# Reshaping a minibinder for a gingipain propeptide domain-containing protein

The surface that concerns us was a patch of strands and loops, where aromatic rings lay among polar and charged side chains. It belonged to our target, a bacterial gingipain propeptide domain-containing protein, and a helical minibinder of 93 residues covered it. Nothing here was measured: structures and binding outcomes alike were computed.

The target: MKKLIMAFAGLILSLGLMQSVDAKTIQVSALEDFNTTNPPAEIHVQMNANTRLDYDLMLFQGFQVTGKVVPQNGGFVFVPVSYVNFQEESLPITKEFPAVYKGRAGLIRQNQPFFLVFPDNGPDTFQYYVPSVSDMD

The starting binder: MSFRLLSKEEIDRRLDRLEKRVVRMGYNIDEREVVEAIKELREAALSVLELRRRGKMSSKEFKRQLRAVKALATLLKAMQQEIERRRRRRRRR

This is the structural model for those sequences.
Amino acid sequence: MKKLIMAFAGLILSLGLMQSVDAKTIQVSALEDFNTTNPPAEIHVQMNANTRLDYDLMLFQGFQVTGKVVPQNGGFVFVPVSYVNFQEESLPITKEFPAVYKGRAGLIRQNQPFFLVFPDNGPDTFQYYVPSVSDMD
Amino acid sequence: MSFRLLSKEEIDRRLDRLEKRVVRMGYNIDEREVVEAIKELREAALSVLELRRRGKMSSKEFKRQLRAVKALATLLKAMQQEIERRRRRRRRR
């Protein structure tokens, strides 16, 4: 199981390095402390920018997202599994959209921003116009 | 009256449908659909306010639904602005 996940993460990283313009580096904030070299199985983040995952699925700025964490060479791959929408409903993410951690190895503190490299899913009207829902908390 | 008061459950369903419609429109903005979505959102917003005024909605429910209405309204406004921008680019002569 871990070997297959690590092989998949390695493939995704290789593809990401070949897609210099198409990869989307998205800032998120940690919702808890964790160490990238010994990460928990799941972490929670808040989106600091919009990213579209699929035709019917966008993670808007302000959304809280839960993802599985797959360790990788001092960093990790984040695989979203659920998100909290505008109505504060927790909705599942059933497809895999792996995002590669871009940063130094070490401790990430709660509320600390960090970067995830998501697959590029094409142009999106909302990239520059969607306000956050941060005034709700 | 030209406005029917929605139940809390009907408001939730409408806001969920509107979120999905707005997400899809990010690929292909349709002016007709934007107008319709604005109308549906307005009806939901008026219902949220009326239910709160009647004491049929807790403060927590009110804040939650109003936040969703505000978020969707901002997205739809961004779509209207994109439609207007596209009109100006066409440069009718």

Binder helices 1 and 3 supplied most of the contacts. Each mutant was built on, and compared with, the best design so far, which I'll call the reference.

## L75V

For binding to the target, L75V was predicted to be beneficial. On helix 3, Leu75 had rested against target Phe60, Phe86, Phe126 and Val130. The smaller valine kept Phe60 and picked up Tyr128, while binder Tyr27 gained a hydrogen bond to the backbone of target Tyr55. Perhaps less bulk let the binder settle better. This mutant became the reference.

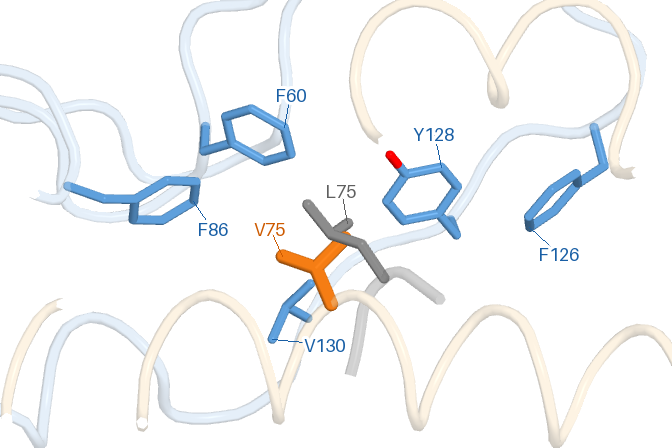
L75V, with the old side chain gray, the new one orange, and target Phe60, Phe86 and Tyr128 blue. In every panel, a dashed line is a polar contact in that particular model; the text follows the consensus of the predictions, so the two can differ.

## E33L and A78S

Honestly, the E33L/A78S mutant looked like a step backward in the predictions. Position 33, on helix 2, had no lasting contact either way. On helix 3, Ser78 reached target Tyr128, which alanine had not, but binder Val75 lost target Phe60.

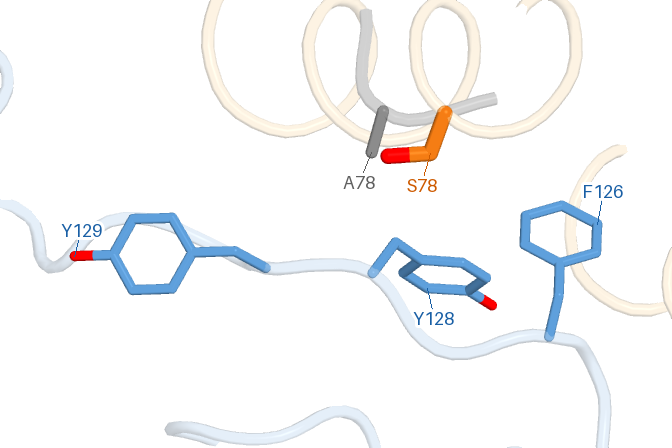
A78S near target Phe126, Tyr128 and Tyr129.

## A78S

A78S alone showed a loss in predicted affinity. Serine only grazed target Phe126 and Tyr129, and binder Val75 again lost target Phe60. A hydroxyl may have suited this aromatic neighborhood, or the helix, less well than alanine's methyl. The L75V reference stood.

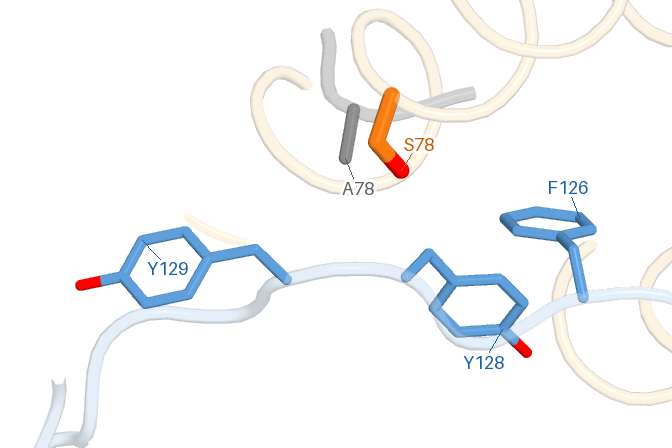
A78S with target Phe126, Tyr128 and Tyr129.

## K60R

Between K60R and the reference, the computed advantage went to the reference. Neither lysine nor arginine at this helix 3 position held on to the target, so the contacts offered no explanation.

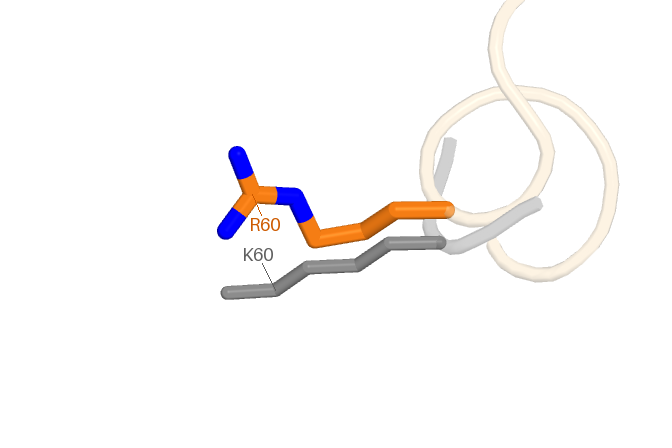
K60R, with no target residue near enough to draw.

## E82L

So, E82L versus the reference: the mutant was predicted to bind more weakly. On helix 3, Glu82 had leaned on target Phe126, which leucine hardly reached, and binder Tyr27 lost its hydrogen bond to target Tyr55. A greasier side chain had bought no extra packing.

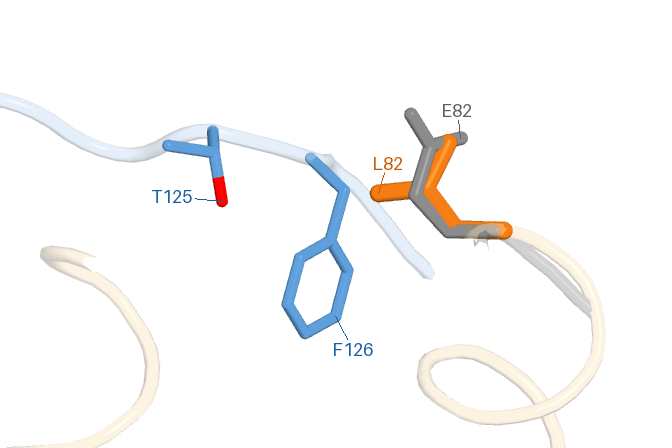
E82L near target Thr125 and Phe126, with the old binder laid onto the new pose.

## V23I

Predicted binding decreased sharply with V23I. On helix 1, Val23 had nestled among target Asp56, Leu57, Met58 and Phe60, its backbone hydrogen-bonded to target Arg52. With isoleucine, the binder could not be placed reliably. I suspect the site had no room for another carbon.

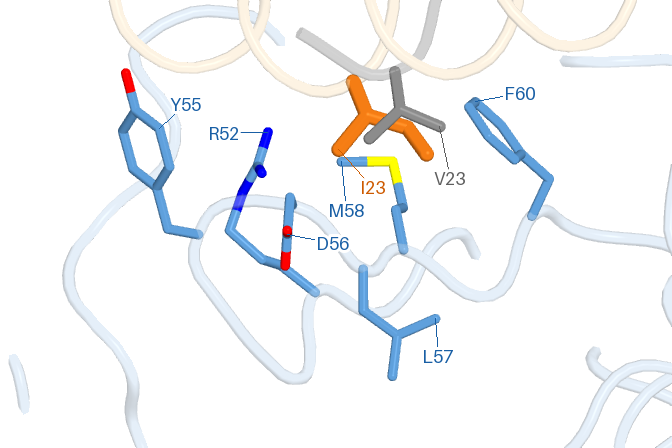
V23I among target Arg52, Asp56, Leu57, Met58 and Phe60.

## D16K, V22I, K60R and V75E

Together, D16K, V22I, K60R and V75E were beneficial for modelled binding. On helix 1, Asp16 had hydrogen-bonded to target Gln87 but sat near the like charge of Glu89. Lysine lay against Gln87 and turned that repulsion into a salt bridge. Binder Ile22 pressed on target Phe60, which valine had only brushed, and its backbone bonded to target Arg52.

On helix 3, the previously idle position 60 formed a salt bridge with target Glu88. Glu75 exchanged valine's aromatic partners for a hydrogen bond to target Asn50 and packing against Met58.

The binder shifted, gaining a hydrogen bond from its Ala71 backbone to target Asn50, while helix 1 gave up some contacts with target Asn85 and Gln87. No single change could take the credit, and K60R alone had been unfavorable, so context apparently mattered. All four were carried forward.

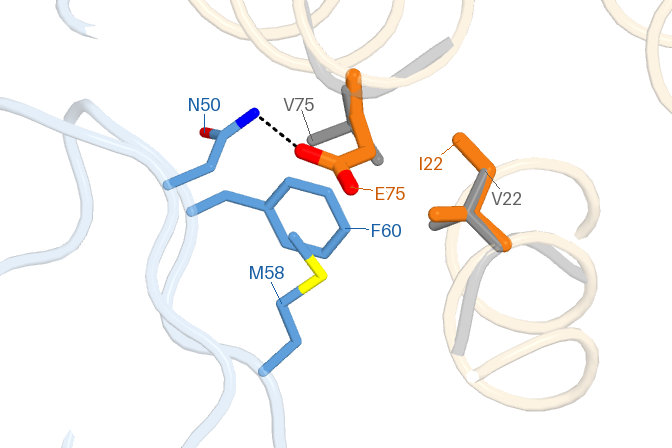
V75E and V22I near target Asn50, Met58 and Phe60, with the old binder laid onto the new pose.

## E75M

The E75M mutant looked like a long step backward in predicted binding. Methionine met target Phe60 in a shifted pose, but glutamate's contacts with Asn50 and Met58 disappeared. Hydrophobic packing apparently could not replace that polar anchor.

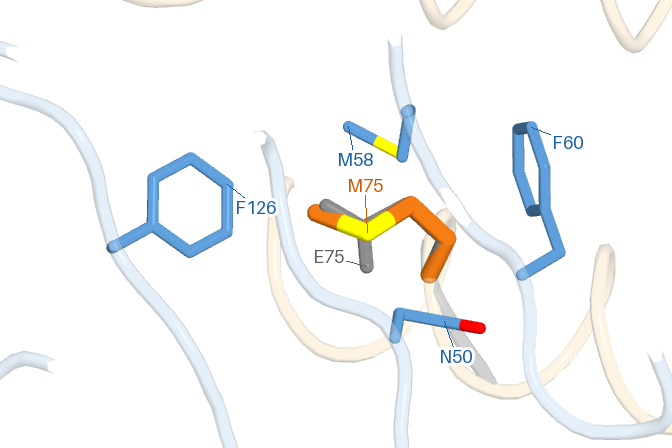
E75M near target Asn50, Met58 and Phe60, with the old binder laid onto the new pose.

## D12S

D12S brought essentially no change in computed affinity. On helix 1, aspartate and serine both just skimmed target Gln87. The pose moved and binder Arg64 gained a salt bridge to target Glu88, but the reference stayed.

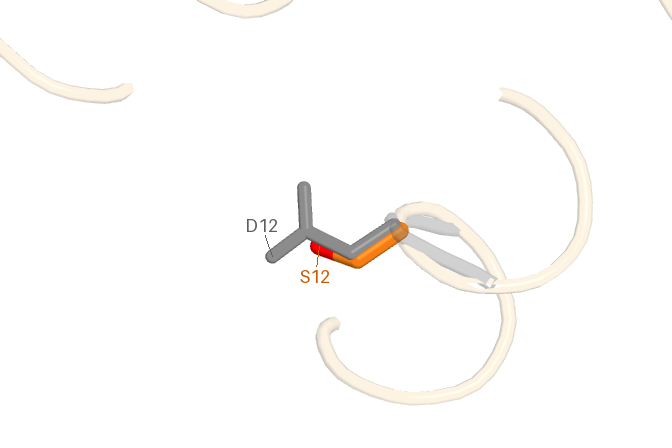
D12S, with the old binder laid onto the new pose and no target residue near enough to draw.

## E19W, Y27V, K70L and T74I

Against E19W, Y27V, K70L and T74I, the reference had the predicted advantage. On helix 1, Trp19 kept glutamate's contact with target Phe60 and added Asn85, Phe86 and a hydrogen bond to Gln87. As the pose shifted, binder positions 70 and 74, scarcely engaged before, reached target Phe8 and Ile12. In the binder's loop, however, Val27 lost tyrosine's packing against target Tyr55. New contacts did not guarantee a better design.

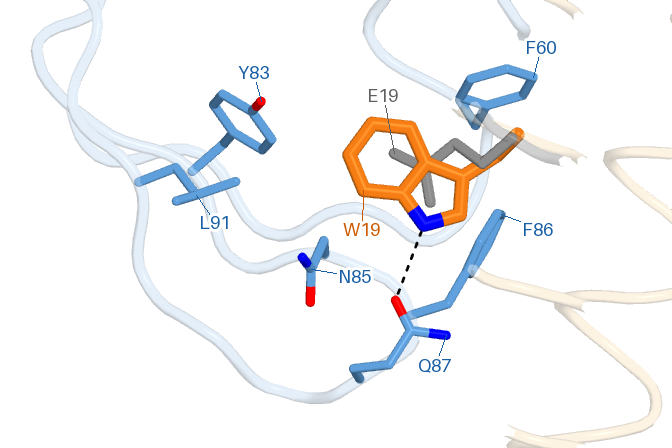
E19W near target Phe60, Asn85, Phe86 and Gln87, with the old binder laid onto the new pose.

## T74N and A78S

With T74N and A78S, the mutant was expected to bind more weakly than the reference. Binder position 74 traded a faint touch on target Asn50 for a hydrogen bond to Gln61, and position 78 lost its slight contact with target Phe126. The binder moved, its Tyr27 leaving target Tyr55 for Asn121 and Gly122, possibly a poor exchange.

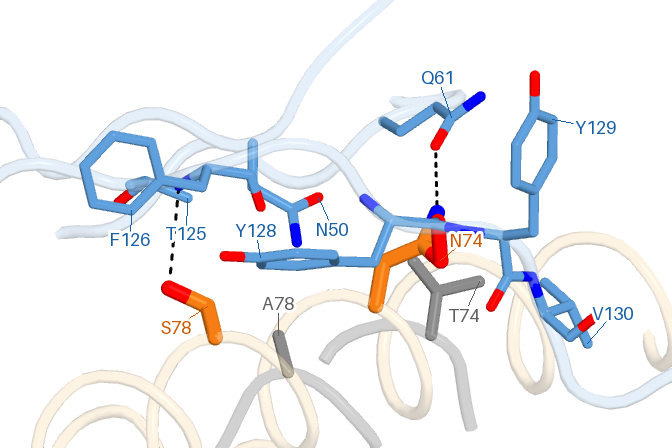
T74N and A78S with target Asn50, Gln61 and Phe126.

## I22D, Y27V, K70D and T74F

For I22D, Y27V, K70D and T74F, predicted binding fell steeply, and no dependable pose emerged. Binder Ile22 and Tyr27 had covered target Phe60 and Tyr55, whereas positions 70 and 74 had contributed little contact. Putting a charge against one ring and withdrawing from the other plausibly hurt, though neither change was isolated.

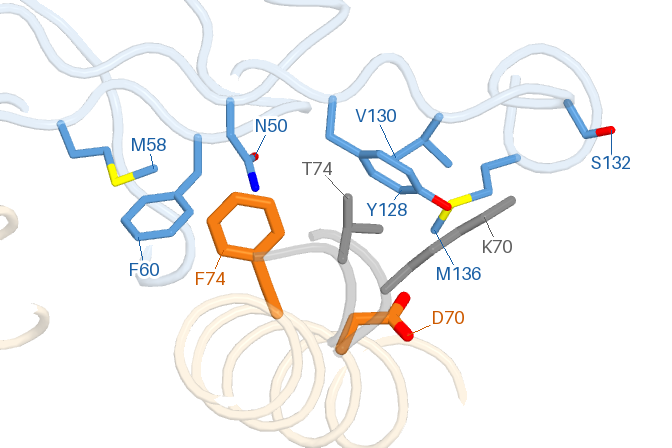
K70D and T74F near target Asn50, Phe60 and Met136, with the mutant laid onto the earlier pose.

## E75L

E75L was predicted to be strongly detrimental to binding. The original leucine returned to target Phe60, Phe86 and Phe126, and also touched Tyr129, but it could not hydrogen-bond to Asn50. In the shifted pose, binder Glu19 and Ile22 both lost target Phe60. Leucine may have favored a local fit at the expense of the wider interface.

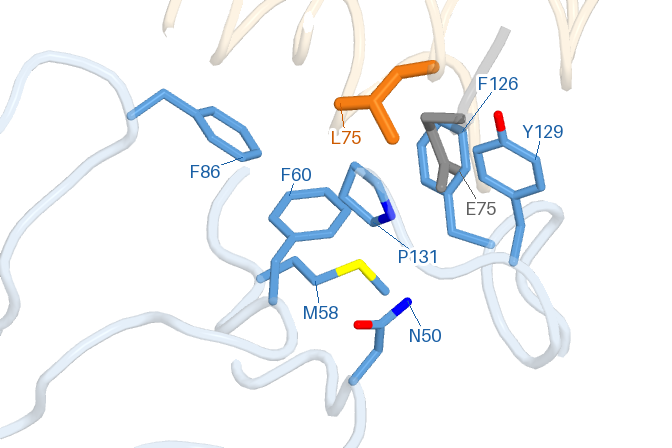
E75L among target Asn50, Phe60, Phe86 and Phe126.

## I22Q, T74V, K77V and E82T

Frankly, the I22Q/T74V/K77V/E82T mutant looked like a major setback in the predictions. The pose shifted, and binder Gln22 kept only glancing contact with target Arg52 and Phe60, while Thr82 lost target Phe126. Binder positions 74 and 77 remained marginal, so the two polar replacements seemed the likelier culprits.

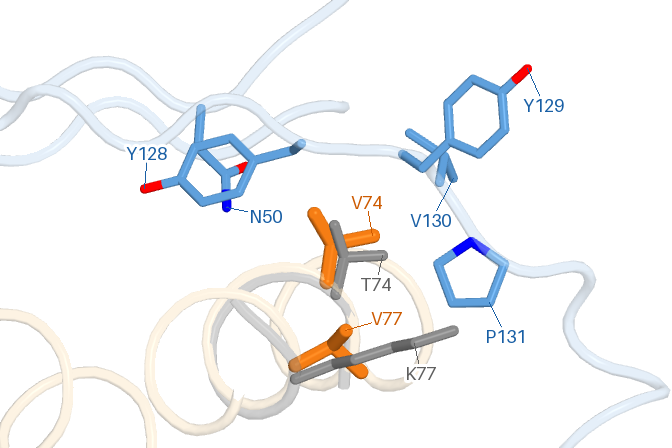
T74V and K77V near target Asn50, Tyr128 and Pro131.

## A68G, K70R, E75N and A78Y

The A68G/K70R/E75N/A78Y mutant showed a large loss in computed affinity. Binder Asn75 still hydrogen-bonded to target Asn50, and Arg70 and Tyr78 found target Val133 and Tyr128. But Gly68 nearly let go of target Phe86, and in the shifted pose binder Ala71 lost target Asn50 and Phe60. A hydrogen bond from position 75 was evidently not enough here.

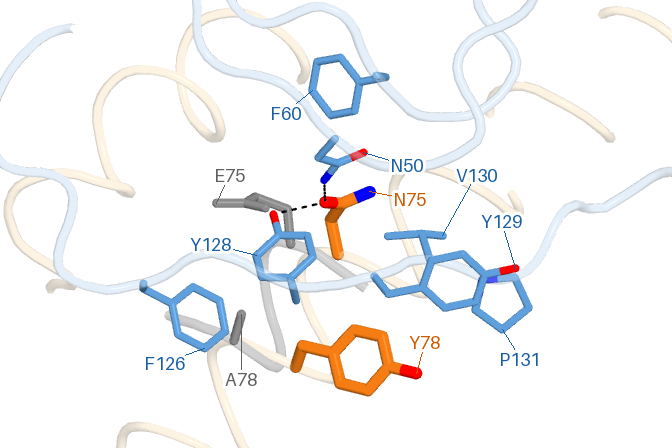
E75N and A78Y with target Asn50, Phe60 and Tyr128.

## K70E and A71F

K70E with A71F left the reference far ahead in predicted binding, and the mutant found no trustworthy pose. Binder Lys70 had lacked a steady partner, but Ala71 had been tucked against target Phe60, Gln61 and Phe86. A phenyl ring probably could not fit there, although the charge reversal may have contributed.

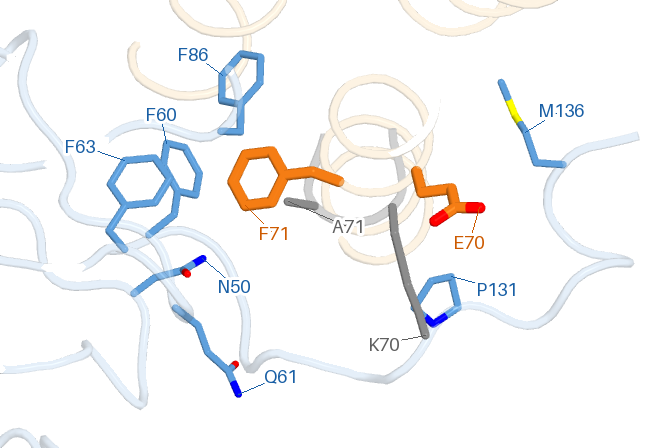
A71F and K70E near target Asn50, Phe60, Gln61 and Phe86.

## I38R and A73G

So, I38R with A73G versus the reference: the mutant was predicted to bind more tightly. Neither position 38 on helix 2 nor position 73 on helix 3 made lasting target contact, before or after. The pose shifted and binder Tyr27 gained packing against target Gly122. The effect may have been indirect, as the contacts did not really explain it. Both changes were kept.

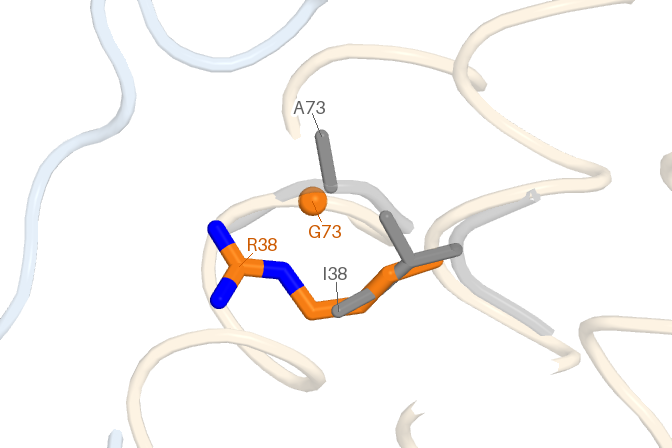
A73G and I38R, with no target residue near enough to draw.

## What this target wanted

That last mutant was the best overall, with a confidently modelled interface and far better predicted binding than the start. It carried D16K, V22I, I38R, K60R, A73G and L75E.

The final binder: MSFRLLSKEEIDRRLKRLEKRIVRMGYNIDEREVVEARKELREAALSVLELRRRGKMSSREFKRQLRAVKALGTELKAMQQEIERRRRRRRRR

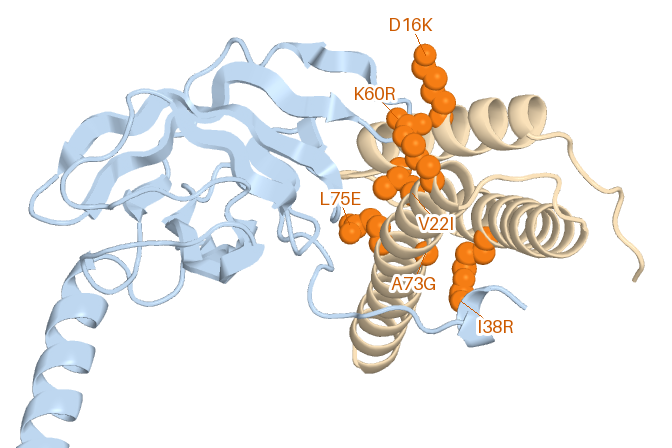
The final complex, with the target pale blue, the binder pale orange and the changed side chains as orange spheres.

The predictions favored a close hydrophobic fit around target Phe60 and Phe86, supplied by binder Ile22, Val23, Ala68, Ala71 and Leu72, with the ring of binder Tyr27 against target Tyr55. Around that core, they favored matched polar partners: binder Glu75 with target Asn50, and positive side chains at binder positions 16 and 60 facing target Glu89 and Glu88.

They disfavored enlarging binder Val23, replacing Glu75 with leucine or methionine, and putting serine at 78. Less certainly, because those changes came in groups, they also disfavored a polar residue at 22, valine at 27 and a bulky ring at 71.